Changing an antibody Fv against MobA

Our target is MobA, a molybdopterin-guanine dinucleotide biosynthesis protein from Anaerolinea sp., and our sequence may cover just one domain of it. The site is a helical surface that mixes charged and hydrophobic side chains. Nothing here is measured in a laboratory: both structures and binding effects are computed.

The target sequence: MTAQRPETAVTFNEWLERLAALLPGDSPNAATPREQAAILDLARVAAHTSERIAAPISAFLVGVAYASLPPDKRAEQIGELVRTLEQESLA

The starting Fv: VH: QVQLVESGPGRVKPSQTLSLTCTVSGDSINILGSSWNWIRQPAGKELEWIGRIFFGERINYNPSLKSRVTISVDRSKNEFSLTLNSVTAADTAVYFCGRSNFLLDDEYWGQGTLVTVSS VL: AIQMTQSPSTLSASVGDRVTITCRASQDVFKGFAWYQQKPGKAPKLLIYDIDSLQSGVPTRFSGSGSGTEFTLTISSLQPDDFASYYCQQDRLIITFGRGTKVEIK

Computed backbone of the complex, before any changes:
Amino acid sequence: MTAQRPETAVTFNEWLERLAALLPGDSPNAATPREQAAILDLARVAAHTSERIAAPISAFLVGVAYASLPPDKRAEQIGELVRTLEQESLA
Amino acid sequence: QVQLVESGPGRVKPSQTLSLTCTVSGDSINILGSSWNWIRQPAGKELEWIGRIFFGERINYNPSLKSRVTISVDRSKNEFSLTLNSVTAADTAVYFCGRSNFLLDDEYWGQGTLVTVSS
Amino acid sequence: AIQMTQSPSTLSASVGDRVTITCRASQDVFKGFAWYQQKPGKAPKLLIYDIDSLQSGVPTRFSGSGSGTEFTLTISSLQPDDFASYYCQQDRLIITFGRGTKVEIK
Repeated sequence: MTAQRPETAVTFNEWLERLAALLPGDSPNAATPREQAAILDLARVAAHTSERIAAPISAFLVGVAYASLPPDKRAEQIGELVRTLEQESLA
Repeated sequence: QVQLVESGPGRVKPSQTLSLTCTVSGDSINILGSSWNWIRQPAGKELEWIGRIFFGERINYNPSLKSRVTISVDRSKNEFSLTLNSVTAADTAVYFCGRSNFLLDDEYWGQGTLVTVSS
Repeated sequence: AIQMTQSPSTLSASVGDRVTITCRASQDVFKGFAWYQQKPGKAPKLLIYDIDSLQSGVPTRFSGSGSGTEFTLTISSLQPDDFASYYCQQDRLIITFGRGTKVEIK
């Protein structure tokens, strides 16, 4: 018998659904799997370059900056930003 | 309980291709925040990181090996793999696979597998 | 590439001694810095991540400190189990290890 998680927290997907239902409009559905991957890549770079608190702030900034792009383009732009940040770390 | 196990041939001839597989059990290779690493260590020498693949399939390679290395994932088998082309005796080492998770702050290593490059 | 200069390469000590190992990075590594322990024939074991965070299950006699380019691993009172090799690691983009410090019994 596999043990359940000991805490009673909602799952990641349940949390995102609850949050989305409280936001205005019809929204969506931002945070597609591609976007989640790109945001987590950015979060890791931010945390390693600065502090863990930089991760959520960076995610917010790119969310605002790329708000008008389609989800796949947003994921792509965040990925390009990650590569730029990593190259600057190497310089 | 998360376990990583390296498998592959223990001997490879010079100029051939070294191929290793890391089999992951006790957790999904798709877990958010994860990176999946290959590291090697020649006998009596320092550790050398080869590269990693993130859960989103972004890859970082050690620049000194990048021209010869491929890392890939097989999500259906819960495995990730290393291919190193054109091997020489300098590639003889113990090869480790590893998992780090930036969200969970955990790290797991396989026990390592010796690969000898000889005629 | 970021070079890691670890010292000393070998250190002789007795049980109960305070042991200090240092590592210098050629560039600022921010929070991407860790310490590993390795015993012969075994995989490395993570001791300290994010410069000074103790990994779960690691004894509190191990501590990490430093910032920017200079970092220190301290073992406050060396125990028999602590005779091993120690490696620093940076992880800004690519991973680089120090050459290691072998801690031997005096």

H: marks the antibody's heavy chain and L: its light chain, while residues without a prefix belong to the target. Numbering runs sequentially along each chain and follows no antibody scheme.

In the starting model, H:Leu32 rests on Phe12 and Leu40, and H:Arg58 forms salt bridges with Asp41 and Glu86. H:Phe54, H:Phe102 and L:Asp91 gather around Arg44, while H:Asp105 and L:Asp50 pair with Arg52. We compare each mutant with the reference, meaning the best design so far, beginning with this one.

The first mutant changes H:asparagine 101 to leucine, L:glycine 32 to tryptophan and L:isoleucine 94 to leucine. It is predicted to bind more tightly and becomes the reference. In CDR-L1, where glycine only grazes His48, tryptophan lies against Ala47, His48 and Arg52 and hydrogen-bonds to the Ala47 backbone. L:Leu94 reaches Leu90, while H:Leu101 makes no lasting contact. The pose shifts, bringing H:Asn60 to Glu86 and separating H:Asp105 from Arg52. The added packing probably helps, though we cannot credit one change.

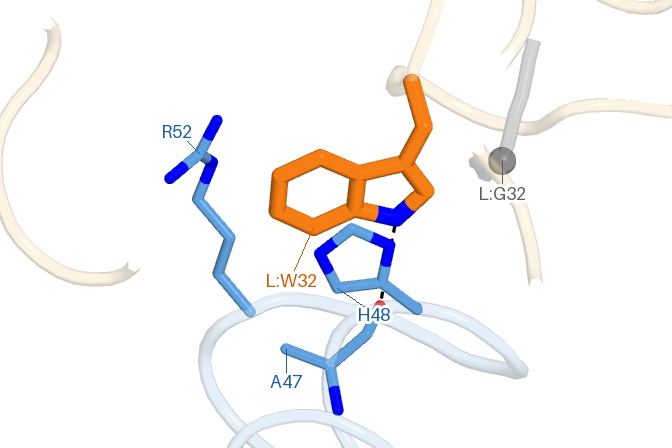
L:glycine 32 to tryptophan, with the old residue gray, the new one orange, and target Ala47, His48 and Arg52 blue. Only one of the repeated predictions is pictured each time, with dashes for its possible hydrogen bonds; the text follows the consensus of the predictions, so the two can differ.

Next we have H:leucine 32 to glutamine, H:glycine 56 to leucine and L:leucine 94 to proline. This mutant is predicted to bind more weakly. The glutamine, in CDR-H1, stays against Phe12 and hydrogen-bonds to Gln36, but H:Leu56 finds no steady partner and the proline gives up Leu90. As the pose moves, the hydrogen bonds from H:Asn60 and L:Trp32 go too, which may add to the cost.

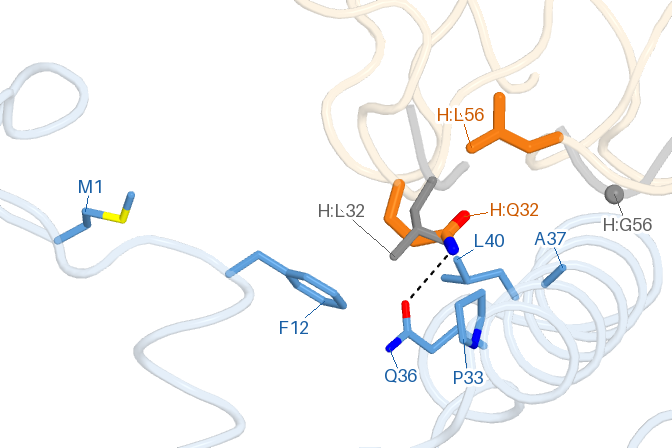
H:leucine 32 to glutamine and H:glycine 56 to leucine, with target Phe12, Gln36, Ala37 and Leu40.

Now take H:glycine 26 to aspartate, H:glycine 56 to isoleucine and L:leucine 93 to histidine. The result is predicted to bind far more weakly. In the reference, L:Leu93 of CDR-L3 nestles among Thr49, Glu86, Ser89 and Leu90, where a polar ring might fit poorly. That remains a guess, because the mutant cannot be placed reliably on the target.

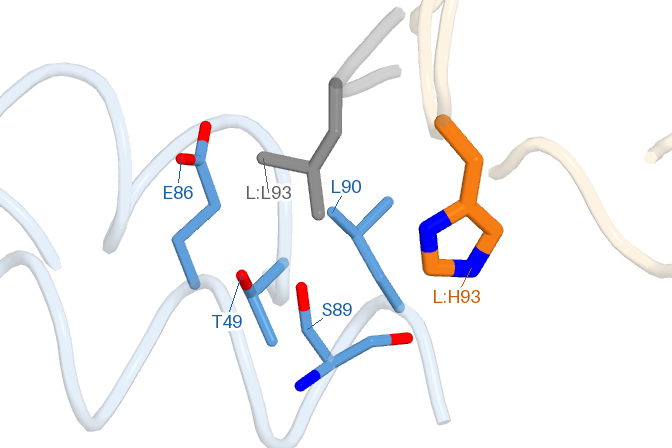
L:leucine 93 to histidine, with target Thr49, Glu86, Ser89 and Leu90.

With just L:lysine 31 to glutamate, the Fv is predicted to bind about as tightly as before, so the reference stays. The lysine has no steady partner, whereas glutamate forms a salt bridge with Arg52 and a hydrogen bond to its backbone. Meanwhile L:Leu93 loses Thr49. That loss, or the cost of stripping water from the charges, may cancel the gain.

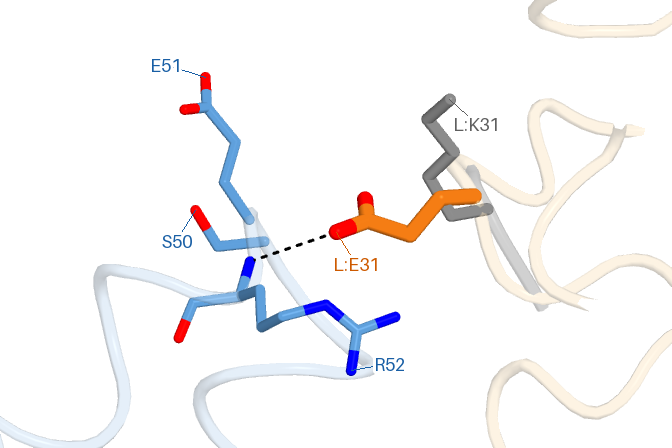
L:lysine 31 to glutamate, with target Ser50, Glu51 and Arg52.

Another mutant combines H:isoleucine 59 to threonine, H:leucine 103 to glycine and L:lysine 31 to glutamate. This one is predicted to bind more tightly, and all three changes carry forward. The glutamate again pairs with Arg52, while neither heavy-chain position holds the target before or after. Since the glutamate alone is neutral, the others may act indirectly through loop shape, but the contacts do not show how.

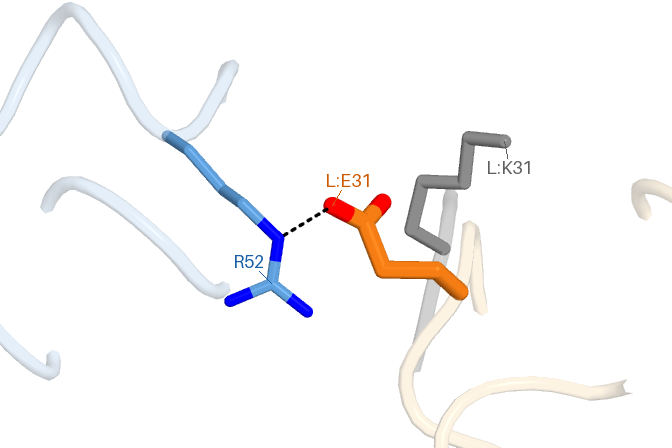
L:lysine 31 to glutamate, beside target Arg52.

Consider H:asparagine 30 to aspartate, H:leucine 101 to asparagine and L:leucine 94 to isoleucine. Together they give an Fv predicted to bind more weakly. The heavy-chain positions remain without steady contacts, and isoleucine, branching closer to the backbone than leucine, only brushes Leu90. That looser fit may matter more than the hydrogen bonds CDR-L1 gains to the backbone of Ser50 and Arg52.

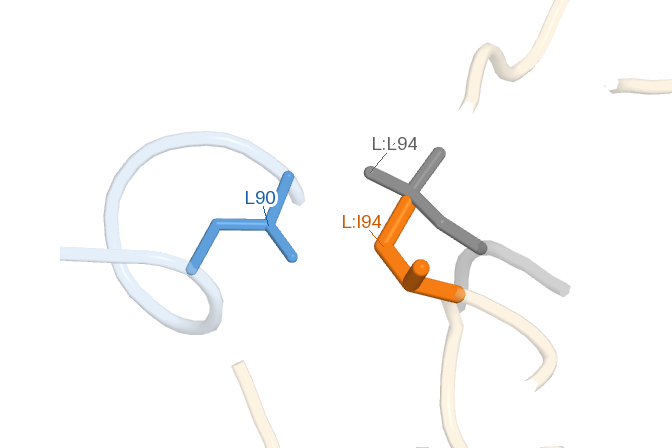
L:leucine 94 to isoleucine, beside target Leu90.

When we change H:phenylalanine 54 to lysine, L:phenylalanine 30 to glutamine and L:arginine 92 to lysine, the mutant is predicted to bind more weakly. In CDR-H2, H:Lys54 meets Asp41 and forms a salt bridge with Glu86, but the ring against Arg44 is gone. L:Gln30 hydrogen-bonds to the Ser50 backbone, and L:Lys92 keeps its backbone bond to His48. The new polar contacts seem a poor exchange for aromatic packing on arginine.

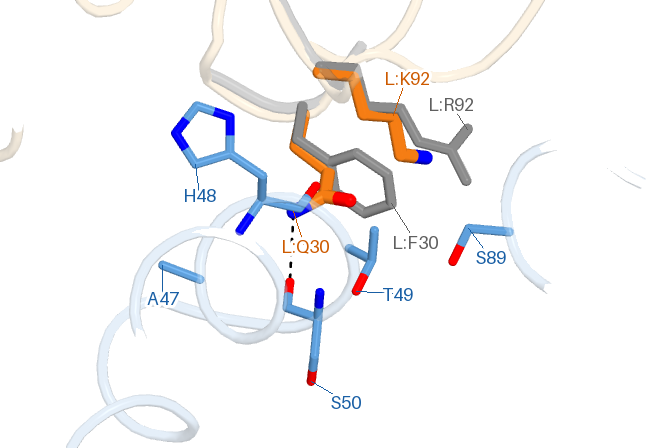
L:phenylalanine 30 to glutamine and L:arginine 92 to lysine, with target His48, Thr49, Ser50 and Ser89.

Next come H:phenylalanine 54 to glutamine, H:phenylalanine 102 to tyrosine and L:tryptophan 32 to leucine. This Fv is predicted to bind far more weakly, and no trustworthy arrangement of the complex emerges. All three original rings lie against the target, the phenylalanines at Arg44 and the tryptophan around His48. Disturbing both patches together plausibly removes too much support.

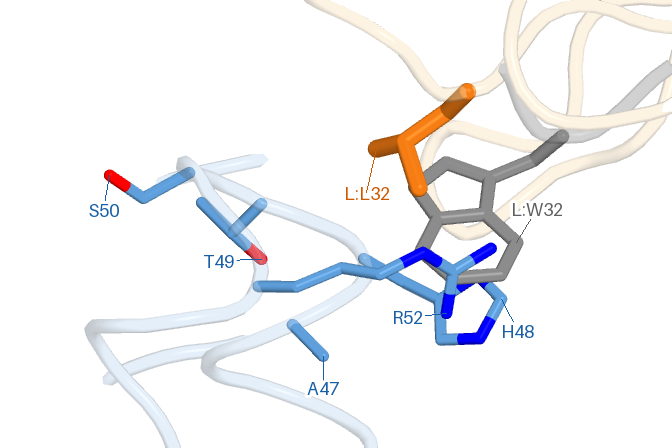
L:tryptophan 32 to leucine, with target Ala47, His48 and Arg52.

Changing only L:aspartate 91 to glycine gives a mutant that is predicted to bind more weakly. The backbone hydrogen bond to His48 survives, since it needs no side chain, but the salt bridge with Arg44 disappears. Because the change stands alone, we have good grounds to infer that this CDR-L3 carboxylate matters.

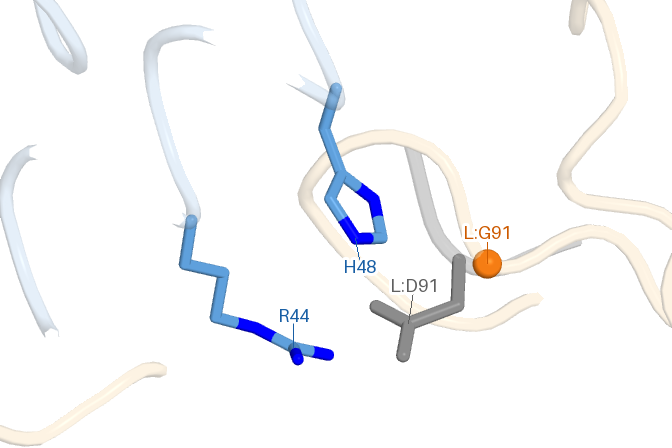
L:aspartate 91 to glycine, with target Arg44 and His48.

We turn to H:leucine 32 to phenylalanine, H:phenylalanine 54 to valine and L:phenylalanine 30 to methionine. The combination is predicted to bind far more weakly. H:Phe32 covers the same patch as leucine, and L:Met30 remains peripheral. The likelier trouble is at Arg44: the short valine hardly reaches it, the L:Asp91 salt bridge breaks, and the positive charge of H:Arg58 comes close.

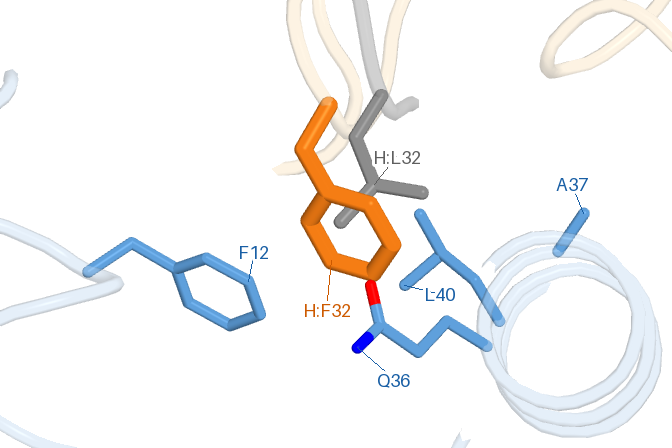
H:leucine 32 to phenylalanine, with target Phe12, Gln36, Ala37 and Leu40.

With H:arginine 58 to leucine, H:phenylalanine 102 to lysine and L:leucine 94 to tyrosine, the Fv is predicted to bind more weakly. Leucine still touches Asp41 but cannot form arginine's salt bridges with Asp41 and Glu86. In CDR-H3, lysine abandons the packing on Ala43 and Arg44, and L:Asp91 also loses Arg44. The tyrosine keeps Leu90, so suspicion falls mainly on the heavy-chain changes.

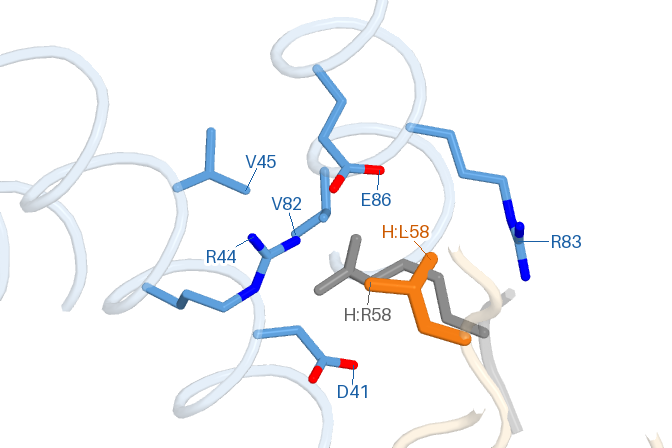
H:arginine 58 to leucine, with target Asp41, Val82, Arg83 and Glu86.

Now we change only H:serine 35 to glutamate. The mutant is predicted to bind more tightly and takes over as the reference. Serine at this CDR-H1 position has no steady contact, whereas the longer glutamate reaches Arg44 and forms a salt bridge. Its negative charge may also ease the repulsion between Arg44 and the antibody's nearby H:Arg52.

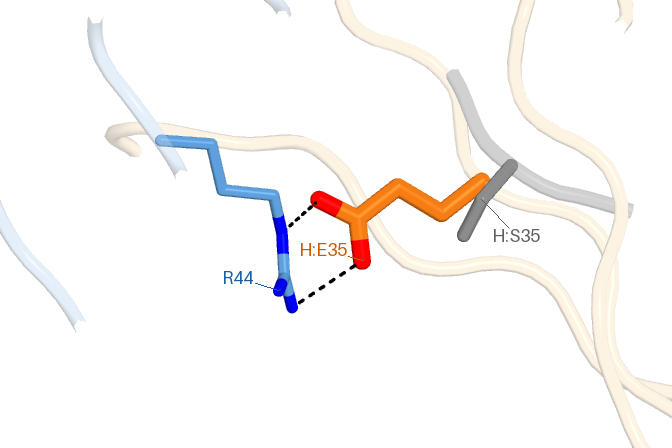
H:serine 35 to glutamate, beside target Arg44.

The next mutant carries H:phenylalanine 54 to isoleucine, H:aspartate 105 to glycine and L:phenylalanine 30 to lysine. It is predicted to bind far more weakly, with a pose too uncertain for us to read contacts. It removes rings that lie on Arg44 and on Thr49 and Ser50. It also makes the antibody more positive, which may suit the target's arginines poorly.

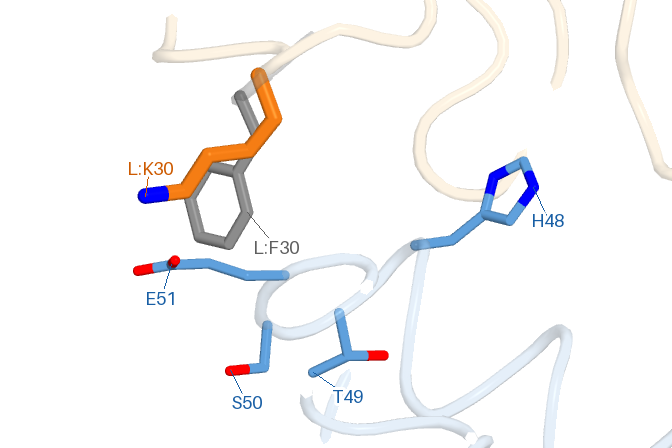
L:phenylalanine 30 to lysine, with target His48, Thr49, Ser50 and Glu51.

Take H:serine 100 to tryptophan, H:glycine 103 to leucine and L:phenylalanine 30 to glycine. This Fv is predicted to bind more tightly, making it the new reference. Neither CDR-H3 position contacts the target steadily, and L:Gly30 gives up Thr49 and Ser50. Elsewhere, H:Phe102 trades Leu40 for Ala47, and L:Trp32 gains a hydrogen bond to the His48 backbone. Perhaps the loops settle better, but the contacts offer no clear explanation.

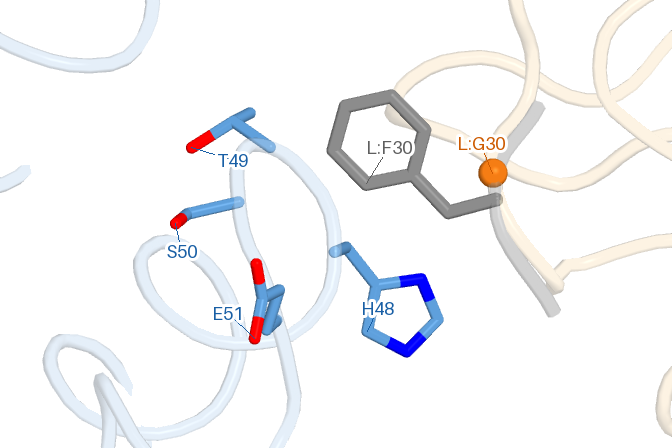
L:phenylalanine 30 to glycine, with target His48, Thr49, Ser50 and Glu51.

Then we have H:phenylalanine 54 to isoleucine, H:phenylalanine 102 to proline and L:glutamate 31 to lysine. The mutant is predicted to bind far more weakly. Arg44 loses both aromatic neighbours and acquires the like charge of H:Arg58 nearby, while the charge reversal in CDR-L1 removes a salt bridge with Arg52. Depriving both target arginines of partners probably explains the large drop.

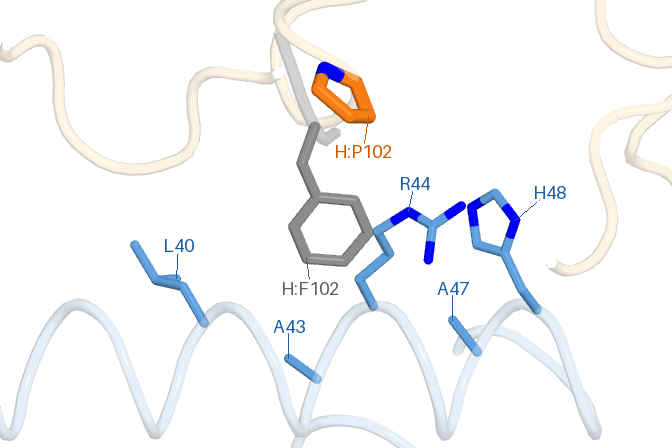
H:phenylalanine 102 to proline, with target Ala43, Arg44 and Ala47.

Another combination is H:leucine 32 to arginine, H:glycine 56 to asparagine and L:leucine 94 to phenylalanine. It is predicted to bind far more weakly. The arginine keeps Phe12 and Leu40 and hydrogen-bonds to Gln36, the asparagine bonds to Asp41, and the phenylalanine retains Leu90. However, H:Arg58 leaves Val82, H:Asn60 leaves Glu86, and L:Trp32 loses its His48 hydrogen bond. Charge against a hydrophobic patch may be costly, though the contacts hardly account for so large a drop.

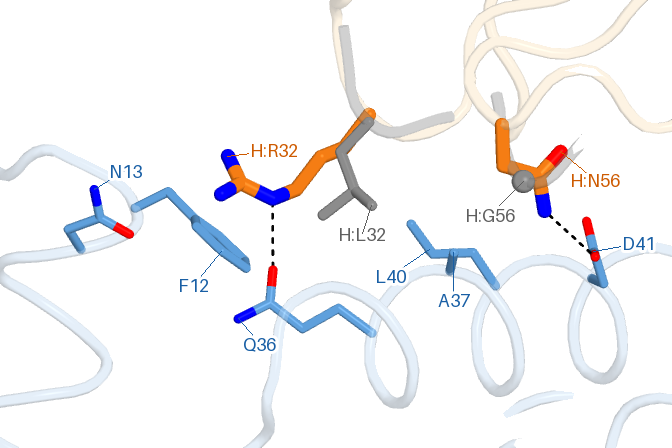
H:leucine 32 to arginine and H:glycine 56 to asparagine, with target Phe12, Gln36, Ala37, Leu40 and Asp41.

The best design overall is therefore the reference carrying H:Glu35, H:Thr59, H:Trp100, H:Leu101, L:Gly30, L:Glu31, L:Trp32 and L:Leu94. It is predicted to bind far more tightly than the start, with moderate confidence in the modelled interface.

Its sequence: VH: QVQLVESGPGRVKPSQTLSLTCTVSGDSINILGSEWNWIRQPAGKELEWIGRIFFGERTNYNPSLKSRVTISVDRSKNEFSLTLNSVTAADTAVYFCGRWLFLLDDEYWGQGTLVTVSS VL: AIQMTQSPSTLSASVGDRVTITCRASQDVGEWFAWYQQKPGKAPKLLIYDIDSLQSGVPTRFSGSGSGTEFTLTISSLQPDDFASYYCQQDRLLITFGRGTKVEIK

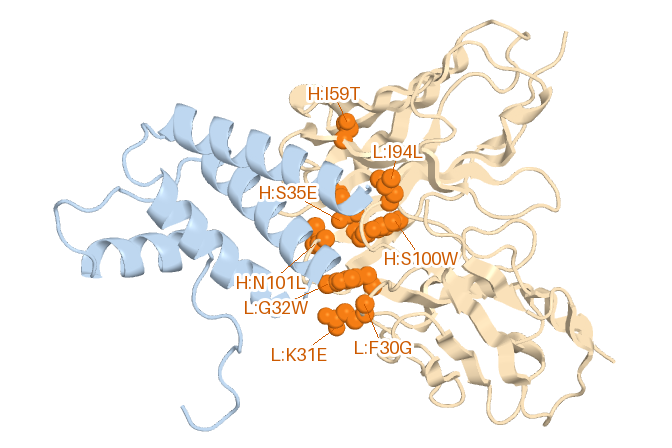
The whole final complex, with the target pale blue, the Fv pale orange and side chains that differ from the start as orange spheres.

So what does this target want? The predictions favor surrounding its arginines with rings and acids. At Arg44, that means H:Phe54 and H:Phe102 together with H:Glu35 and L:Asp91, and the two acids have the cleanest evidence because each is tested alone. At Arg52, it means L:Trp32, which also covers Ala47 and His48, alongside L:Asp50 and L:Glu31, although that glutamate brings no predicted gain by itself.

Around this centre, the predictions favor a positive H:Arg58 facing Asp41 and Glu86, and leucines on the hydrophobic patches: H:Leu32 at Phe12 and Leu40, and L:Leu93 and L:Leu94 at Leu90. They disfavor replacing those residues or the central rings, and enlarging H:Gly56, though that evidence comes from combined changes. They also argue against giving up close packing for an extra polar contact, or leaving Arg44 with fewer acids and more positive neighbours.